Substitutions in a minibinder against an ASCH domain-containing protein

The target was an ASCH domain-containing protein from Flavobacteriaceae. Its binding site was broad, combining strands available for backbone pairing, an aromatic helical surface and scattered charged side chains.

Target sequence: MYSLYKQYNVDLPKVGNKQIITNFNGKAKAIIVTKSVETIPFNEISKNYAELDMGTDIEPLKKWKKAHWNFFENFMKESGRKPTEYILIVCERFKTIWTIKY

Starting binder, 76 residues: MAAKVAKALKNSKPRIFPKPSKDKGKLKEYLSYPIPDVDDEEEAEEILEILSDDDDDDFDLEAFQGDENVVAHLLQ

The predicted pose of the binder on its target:
């Protein structure tokens, strides 16, 4: 418990903070501004949040939960954990203020 | 200014930033780094231009479009 809470409190952005988004090679692709940070249980994610993340209004919650469950499951294997529907999710809202052009 | 940002990025530990891929059934992993206080979009664009050197197809621009966007990750 101690290390998880300590890590969480240090690493989260605050509203108005900016972040650089990179690919895994460390090449900058976008800059974002944090608009809100909320902690919500996995099973309480709203339809609107899922629509924004998945970019669709066609079964957005179902798609969101499947994609994120699979992702969290793989991520948590490294520590011998499994996701549950009650696991806490950090939900960040942001605005993209710049992207690299193609 | 670019030297300060590059040094900060070198010393920062990134967070995993998962966004839906073009396939929508998978999440693509990006990294996010905190950057120094920049006050406007023009300064932020200058920083990005300096740190960016190439366009490749491992960035999904569509996933970052819009005035309101979201990302979800584990509470760690």
């Amino acid at each position: 418990m101690y290390s998880l809470y300590k890590q969480y409190n240090v690493d989260l952005p605050k509203v108005g903070n900016k972040q650089i988004i990179t690919n895994f090679n460390g090449k900058a692709k976008a800059i974002i501004v944090t608009k809100s940070v909320e902690t919500i249980p996995f099973n309480e994610i709203s339809k609107n949040y899922a629509e924004l993340d998945m970019g669709t209004d066609i079964e957005p919650l179902k798609k969101w939960k499947k994609a994120h469950w699979n992702f969290f499951e793989n991520f948590m294997k490294e520590s011998g954990r499994k996701p549950t529907e009650y696991i806490l999710i950090v939900c960040e809202r942001f605005k993209t203020i710049w992207t690299i052009k193609y | 200014m670019a030297a300060k940002v590059a040094k900060a990025l070198k010393n920062s530990k990134p967070r995993i930033f998962p966004k839906p891929s073009k396939d929508k059934g998978k999440l693509k992993e990006y990294l996010s780094y905190p950057i120094p206080d920049v006050d406007d979009e023009e300064e932020a664009e200058e920083i990005l231009e300096i740190l960016s050197d190439d366009d490749d197809d491992d960035f999904d621009l569509e996933a970052f479009q819009g005035d309101e966007n979201v990302v979800a990750h584990l509470l760690q």

All structures and effects on binding described here were computed, not measured. Each mutant was made from the best design so far and compared with it.

The first mutant was Glu68→Asp/His73→Tyr. Binder Glu68, in a loop, touched target Leu52 and formed a salt bridge with Arg93, while binder His73, in the third strand, hydrogen-bonded to target Val90 and Glu92. Predicted affinity stayed about the same, and the starting design was retained. Tyrosine preserved the histidine's contacts, and aspartate traded target Leu52 for a salt bridge with Lys35, apparently an even exchange.

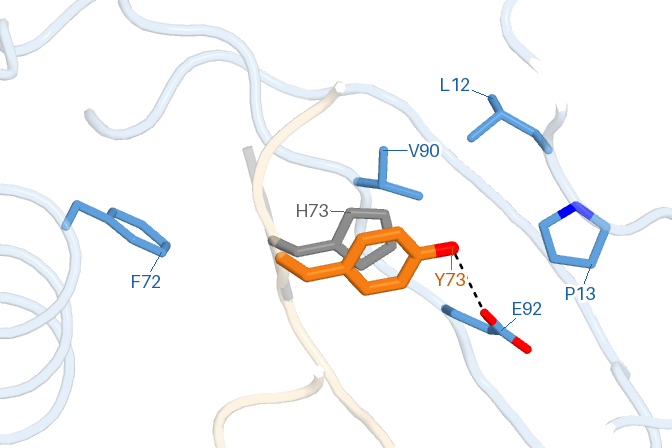
Binder His73→Tyr near target Val90 and Glu92, with the old side chain gray, the new one orange and target residues blue. The close-ups each come from a single predicted structure, whose polar contacts are dashed; the text counts only contacts that most of the models share.

Ser32→Thr/His73→Gln changed the same histidine and a second-strand serine that hydrogen-bonded to target Gln19. This mutant was predicted to bind more strongly and became the best design so far. Threonine kept the serine's bond, while glutamine retained only the backbone bond to target Val90. Binder Tyr33 gained packing on target Ile20, and binder Asp37 paired with target Lys18. Threonine's preference for strands may have helped, although neither substitution was tested alone.

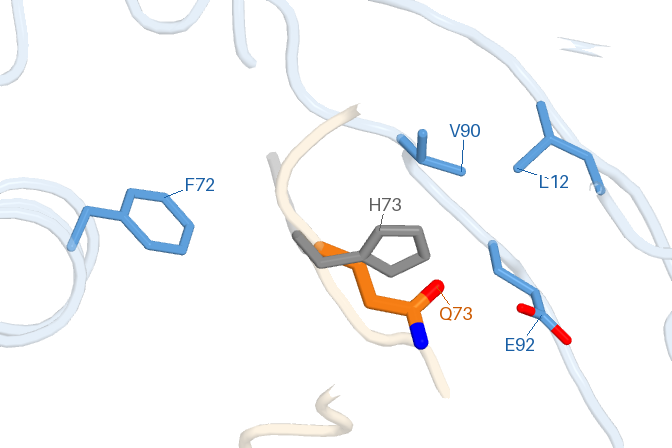
Binder His73→Gln near target Val90 and Glu92.

In Leu9→His/Asn69→Arg, the original first-helix leucine rested on target Ile20, and the third-strand asparagine paired with the backbone of target Phe94. The substitutions lowered predicted affinity and were discarded. Arginine kept the pairing and added a bond to target Leu52, but histidine left Ile20, suggesting a cost from lost hydrophobic packing.

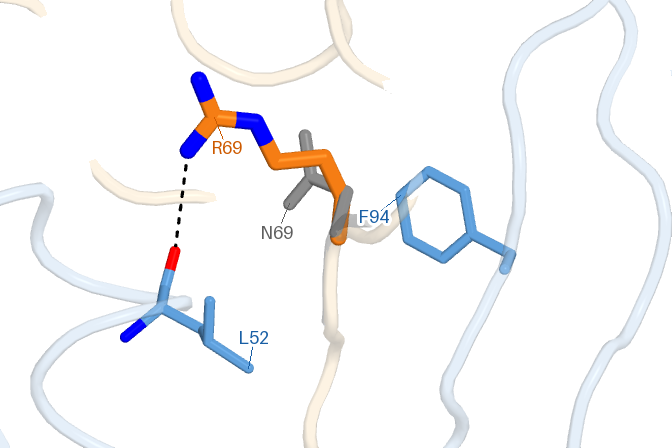
Binder Asn69→Arg near target Leu52 and Phe94.

Pro20→Met/Leu75→Ala replaced a first-strand proline lying against target Asp53 and Met54, and a loop leucine touching target Tyr8, Leu88 and Val90. Modelled binding held about steady, and the pair was not adopted. Methionine kept the proline's partners, whereas alanine retained only Leu88, including the backbone bond. The leucine's wider packing seemed dispensable, unless gains elsewhere offset its loss.

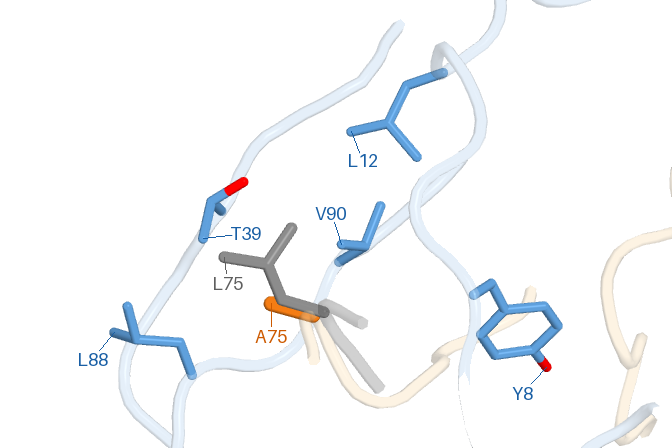
Binder Leu75→Ala near target Tyr8, Leu88 and Val90.

Ile35→Val/Glu68→Asp shortened two loop residues, the isoleucine lying along target Lys18, Gln19 and Ile20 and the glutamate paired with target Arg93. The combination was predicted to disfavor binding and was dropped. Valine kept the same partners and aspartate again added target Lys35, but binder Tyr33 and Asp37 lost their recently gained contacts. Since Asp68 had appeared in a neutral mutant, the smaller valine was the likelier cause.

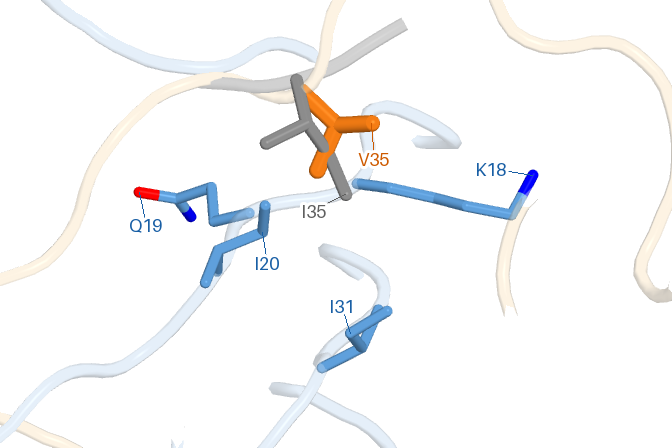
Binder Ile35→Val near target Lys18, Gln19 and Ile20.

Leu27→Lys/Asp56→Ala altered a second-strand leucine nestled against target Ala67, His68 and Phe71, and a loop aspartate that grazed target Lys29. The modelled complex was destabilized, so neither change was kept. Lysine formed polar bonds with target Asp53 and His68 but gave up the leucine's packing, and alanine only brushed target Ile100. The new bonds probably could not compensate for uncovering a largely nonpolar patch.

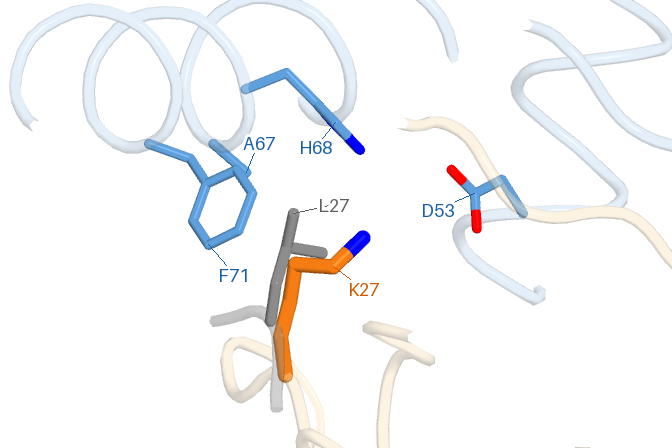
Binder Leu27→Lys near target Asp53, Ala67, His68 and Phe71.

Tyr30→Val/Ala72→Ser involved two strand residues. The tyrosine touched target Ile21, while the alanine sat against target Trp64 and bonded through its backbone to Tyr49. Predicted affinity fell, and the mutant was set aside. Valine still reached Ile21, and serine hydrogen-bonded to target Tyr49 and Asp53. Burying a hydroxyl may have cost more than those bonds returned, and binder Ile16 and Phe17 also lost aromatic contacts.

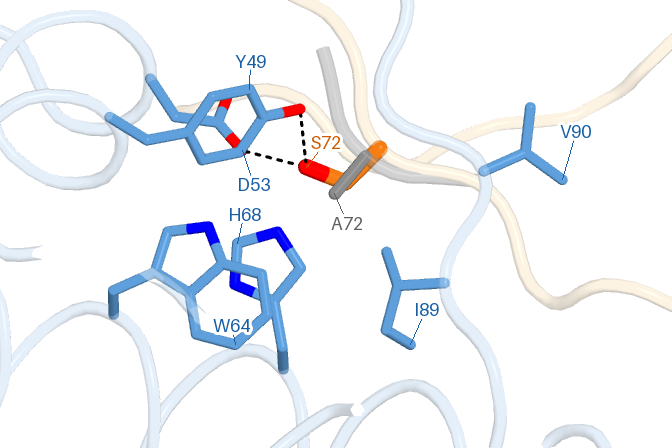
Binder Ala72→Ser near target Tyr49, Asp53 and Trp64.

In Ala44→Ser/Phe59→Ile, the original second-helix alanine met target Trp98, and the loop phenylalanine covered target Lys29, Thr99 and Ile100. The mutant was expected to bind less strongly and was not carried forward. Serine left Trp98, while isoleucine touched target Lys29 and Lys101 but neither Thr99 nor Ile100. Both changes plausibly thinned the packing around the target's C-terminal segment.

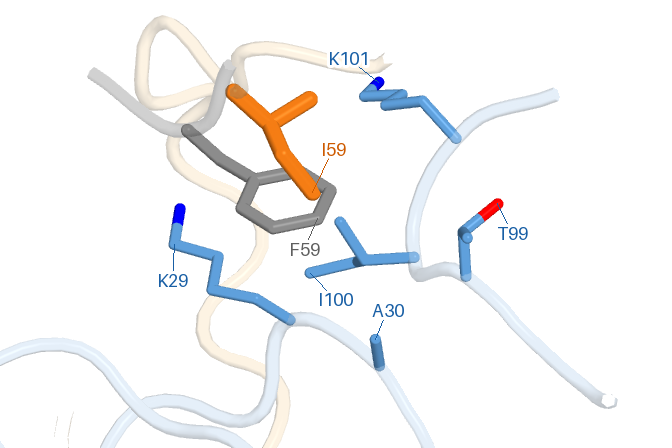
Binder Phe59→Ile near target Lys29, Thr99, Ile100 and Lys101.

Leu48→Trp/Glu68→Lys enlarged a second-helix leucine seated among target Ile20, Ala28, Ala30, Ile31, Trp98 and Thr99, and reversed the charge facing target Arg93. The pair reduced computed affinity and was rejected. Tryptophan reached only target Trp98 and Ile100, and lysine lost the salt bridge. An oversized ring, a mismatched charge or both could have been responsible.

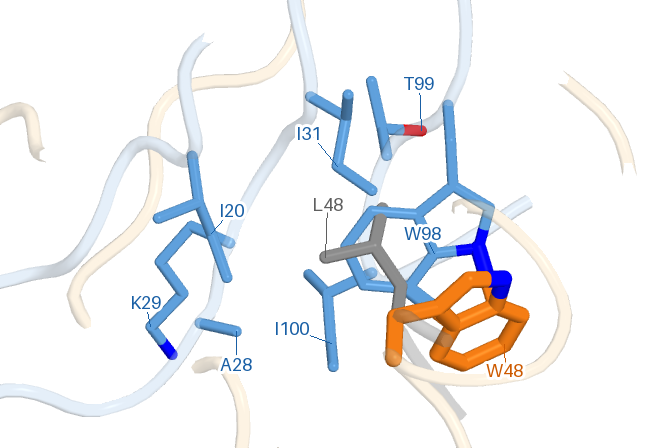
Binder Leu48→Trp near target Ile20, Ile31, Trp98 and Ile100.

Ser52→Phe/Val70→Asn changed a loop serine touching target Ala28 and a third-strand valine surrounded by target Tyr49, Leu52, Asp53 and Arg93. Predicted binding worsened, and both were discarded. Phenylalanine added target Ile100, and asparagine added hydrogen bonds while keeping the valine's neighbors. However, binder Leu48 lost target Ala28 and Ala30, so the ring may have disturbed nearby packing. Enclosing a polar amide may also have been costly.

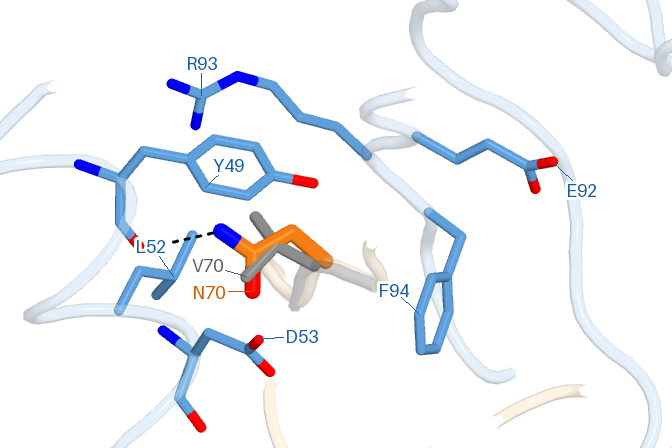
Binder Val70→Asn near target Tyr49, Leu52, Asp53 and Arg93.

Ile16→Leu/Glu29→Pro affected the first and second strands. Both original residues touched target Phe24 and Phe71, and the isoleucine also reached Phe75. The substitutions were predicted to favor binding and joined the best design so far. Leucine kept Phe71 and Phe75, and proline kept both of the glutamate's partners. A nonpolar ring plausibly suited this aromatic cluster better than a carboxylate, though the two contributions were not separated.

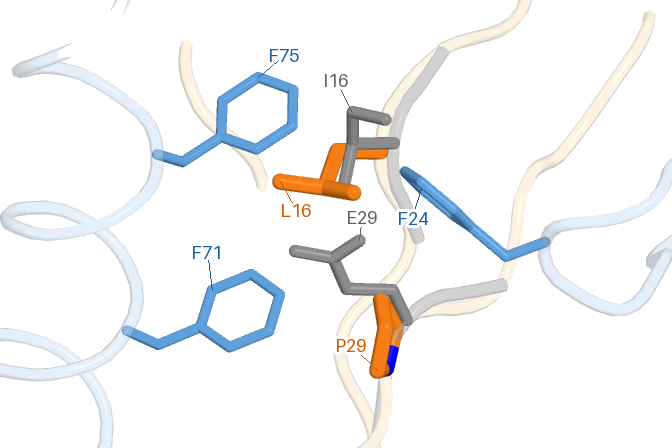
Binder Ile16→Leu/Glu29→Pro near target Phe24, Phe71 and Phe75.

Asp39→Glu/Glu45→Asn replaced a loop aspartate in marginal contact with target Lys18 and a second-helix glutamate lying on target Trp98. The modelled complex was stabilized, and both substitutions were carried forward. Neither new residue made a lasting target contact, so direct interactions did not explain the gain. It may have been indirect, since binder Val38 now met Trp98 and binder Ser52 bonded to the backbone of target Ala28.

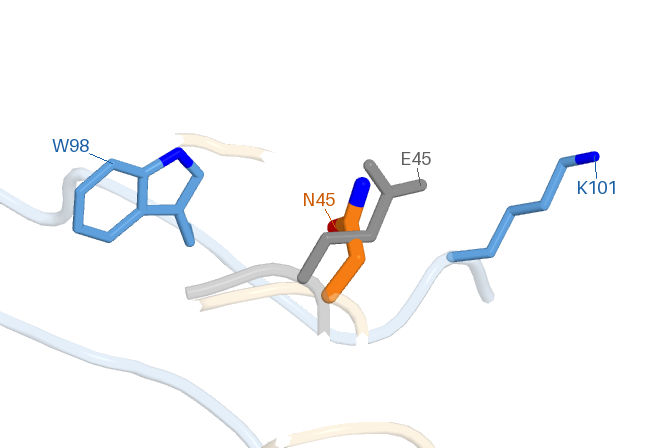
Binder Glu45→Asn near target Trp98 and Lys101.

Asp40→Ser/Glu68→Asp changed a loop aspartate that skimmed target Trp98, along with the glutamate facing target Leu52 and Arg93. Predicted affinity was essentially unchanged, and the mutant was not adopted. Serine remained peripheral, while aspartate again bridged target Lys35 and Arg93, suggesting that either acid could serve there.

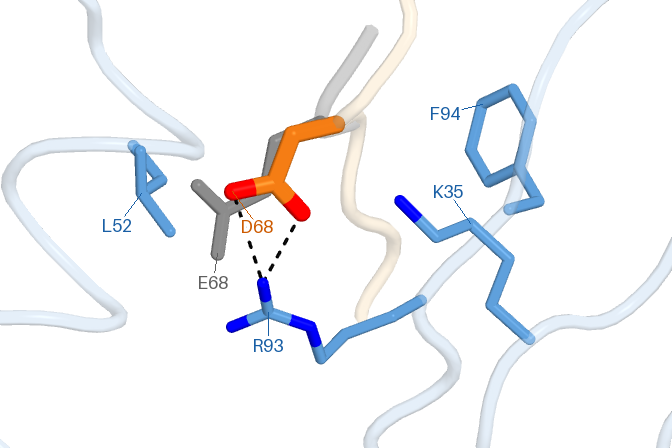
Binder Glu68→Asp near target Lys35, Leu52 and Arg93.

In Pro18→Ala/Asn69→Gln, the original first-strand proline touched target Phe71, and the asparagine paired with target Phe94. This mutant was predicted to bind far less strongly and was rejected. Both new residues kept those contacts, but binder Phe17 lost target Ile32 and Phe94, and binder Lys19 lost its salt bridge to target Asp53. Removing the rigid proline may have loosened its neighbors, although glutamine could have contributed too.

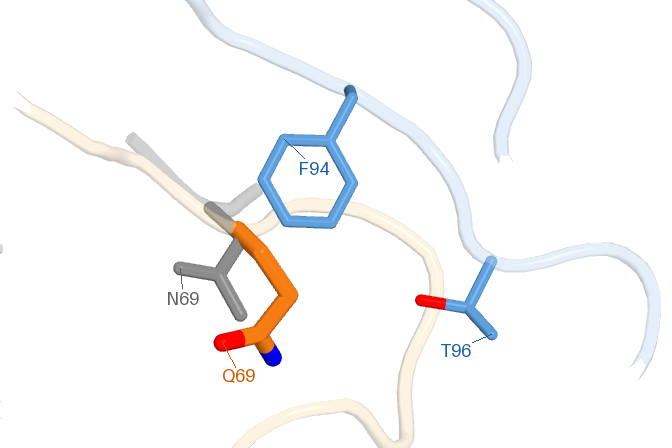
Binder Asn69→Gln near target Phe94 and Thr96.

Leu27→Val/Asp53→Gly trimmed the leucine on target Ala67, His68 and Phe71, and removed a binder loop aspartate engaging target Asn23, Lys27 and Lys29. The pair lowered predicted affinity and was dropped. Valine preserved the leucine's partners, whereas glycine lost the hydrogen bond to Asn23 and the salt bridge to Lys29. That polar loss was the more visible explanation, but valine may also have fitted less snugly.

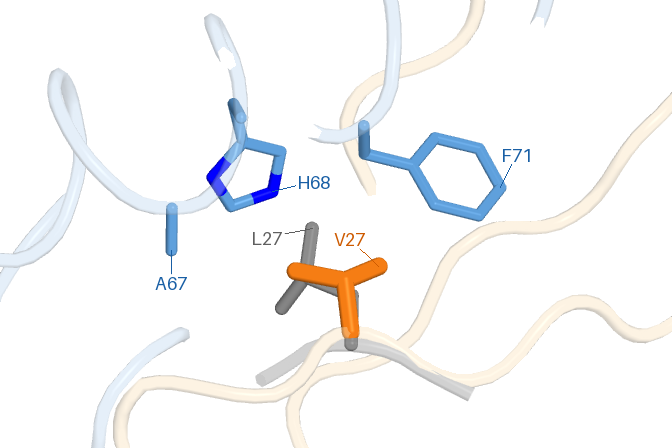
Binder Leu27→Val near target Ala67, His68 and Phe71.

Val5→Ile/Pro20→Phe altered a first-helix valine that scarcely reached target Ile20 and the proline resting on target Met54. Computed binding worsened, and neither was kept. Isoleucine made no persistent contact, phenylalanine stayed on Met54, and binder Leu9, Val38 and Leu48 each lost packing. Because methionine at binder position 20 had appeared in a neutral mutant, losing proline alone seemed an insufficient explanation.

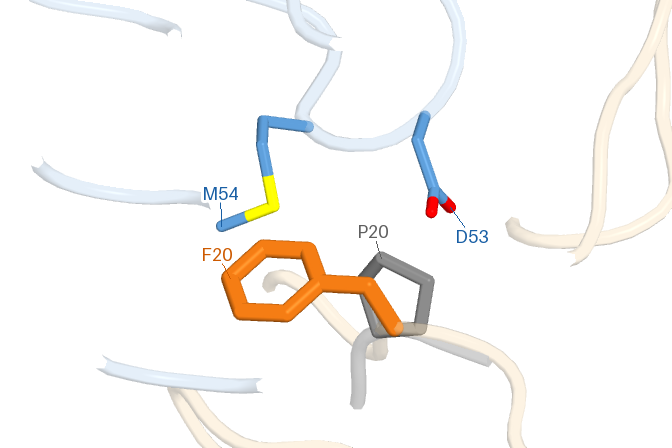
Binder Pro20→Phe near target Asp53 and Met54.

The best design overall carried Ile16→Leu/Glu29→Pro/Ser32→Thr/Asp39→Glu/Glu45→Asn/His73→Gln. It was predicted to bind far better than the starting binder, with a confidently modelled interface.

Final sequence: MAAKVAKALKNSKPRLFPKPSKDKGKLKPYLTYPIPDVEDEEEANEILEILSDDDDDDFDLEAFQGDENVVAQLLQ

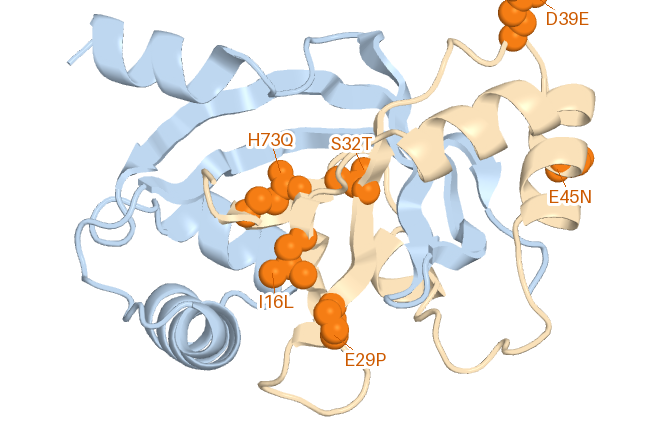
The final complex, with the target pale blue, the binder pale orange and side chains that differ from the start as orange spheres.

The predictions favored a binder that paired its backbone with the target's strands, through binder residues 31, 33 and 35 and again through 69, 71 and 73, and surrounded that pairing with fitted nonpolar side chains. Binder Leu16, Pro18, Leu27 and Pro29 covered the aromatic surface around target Phe71. Binder Leu9 and Ile35 met target Ile20, while binder Ala44, Leu48 and Phe59 covered target Trp98 to Ile100. Acids at binder positions 53 and 68 suited target Lys29 and Arg93, respectively, and the favored binder strands held Thr32, Asn69, Val70, Ala72 and Gln73. With the caution that every substitution was tested in a pair, the predictions argued against polar replacements at binder positions 9, 27, 44, 70 and 72, a bulky ring at 48, smaller residues at 35 and 59, longer ones at 69, and the loss of Pro18 or either acid.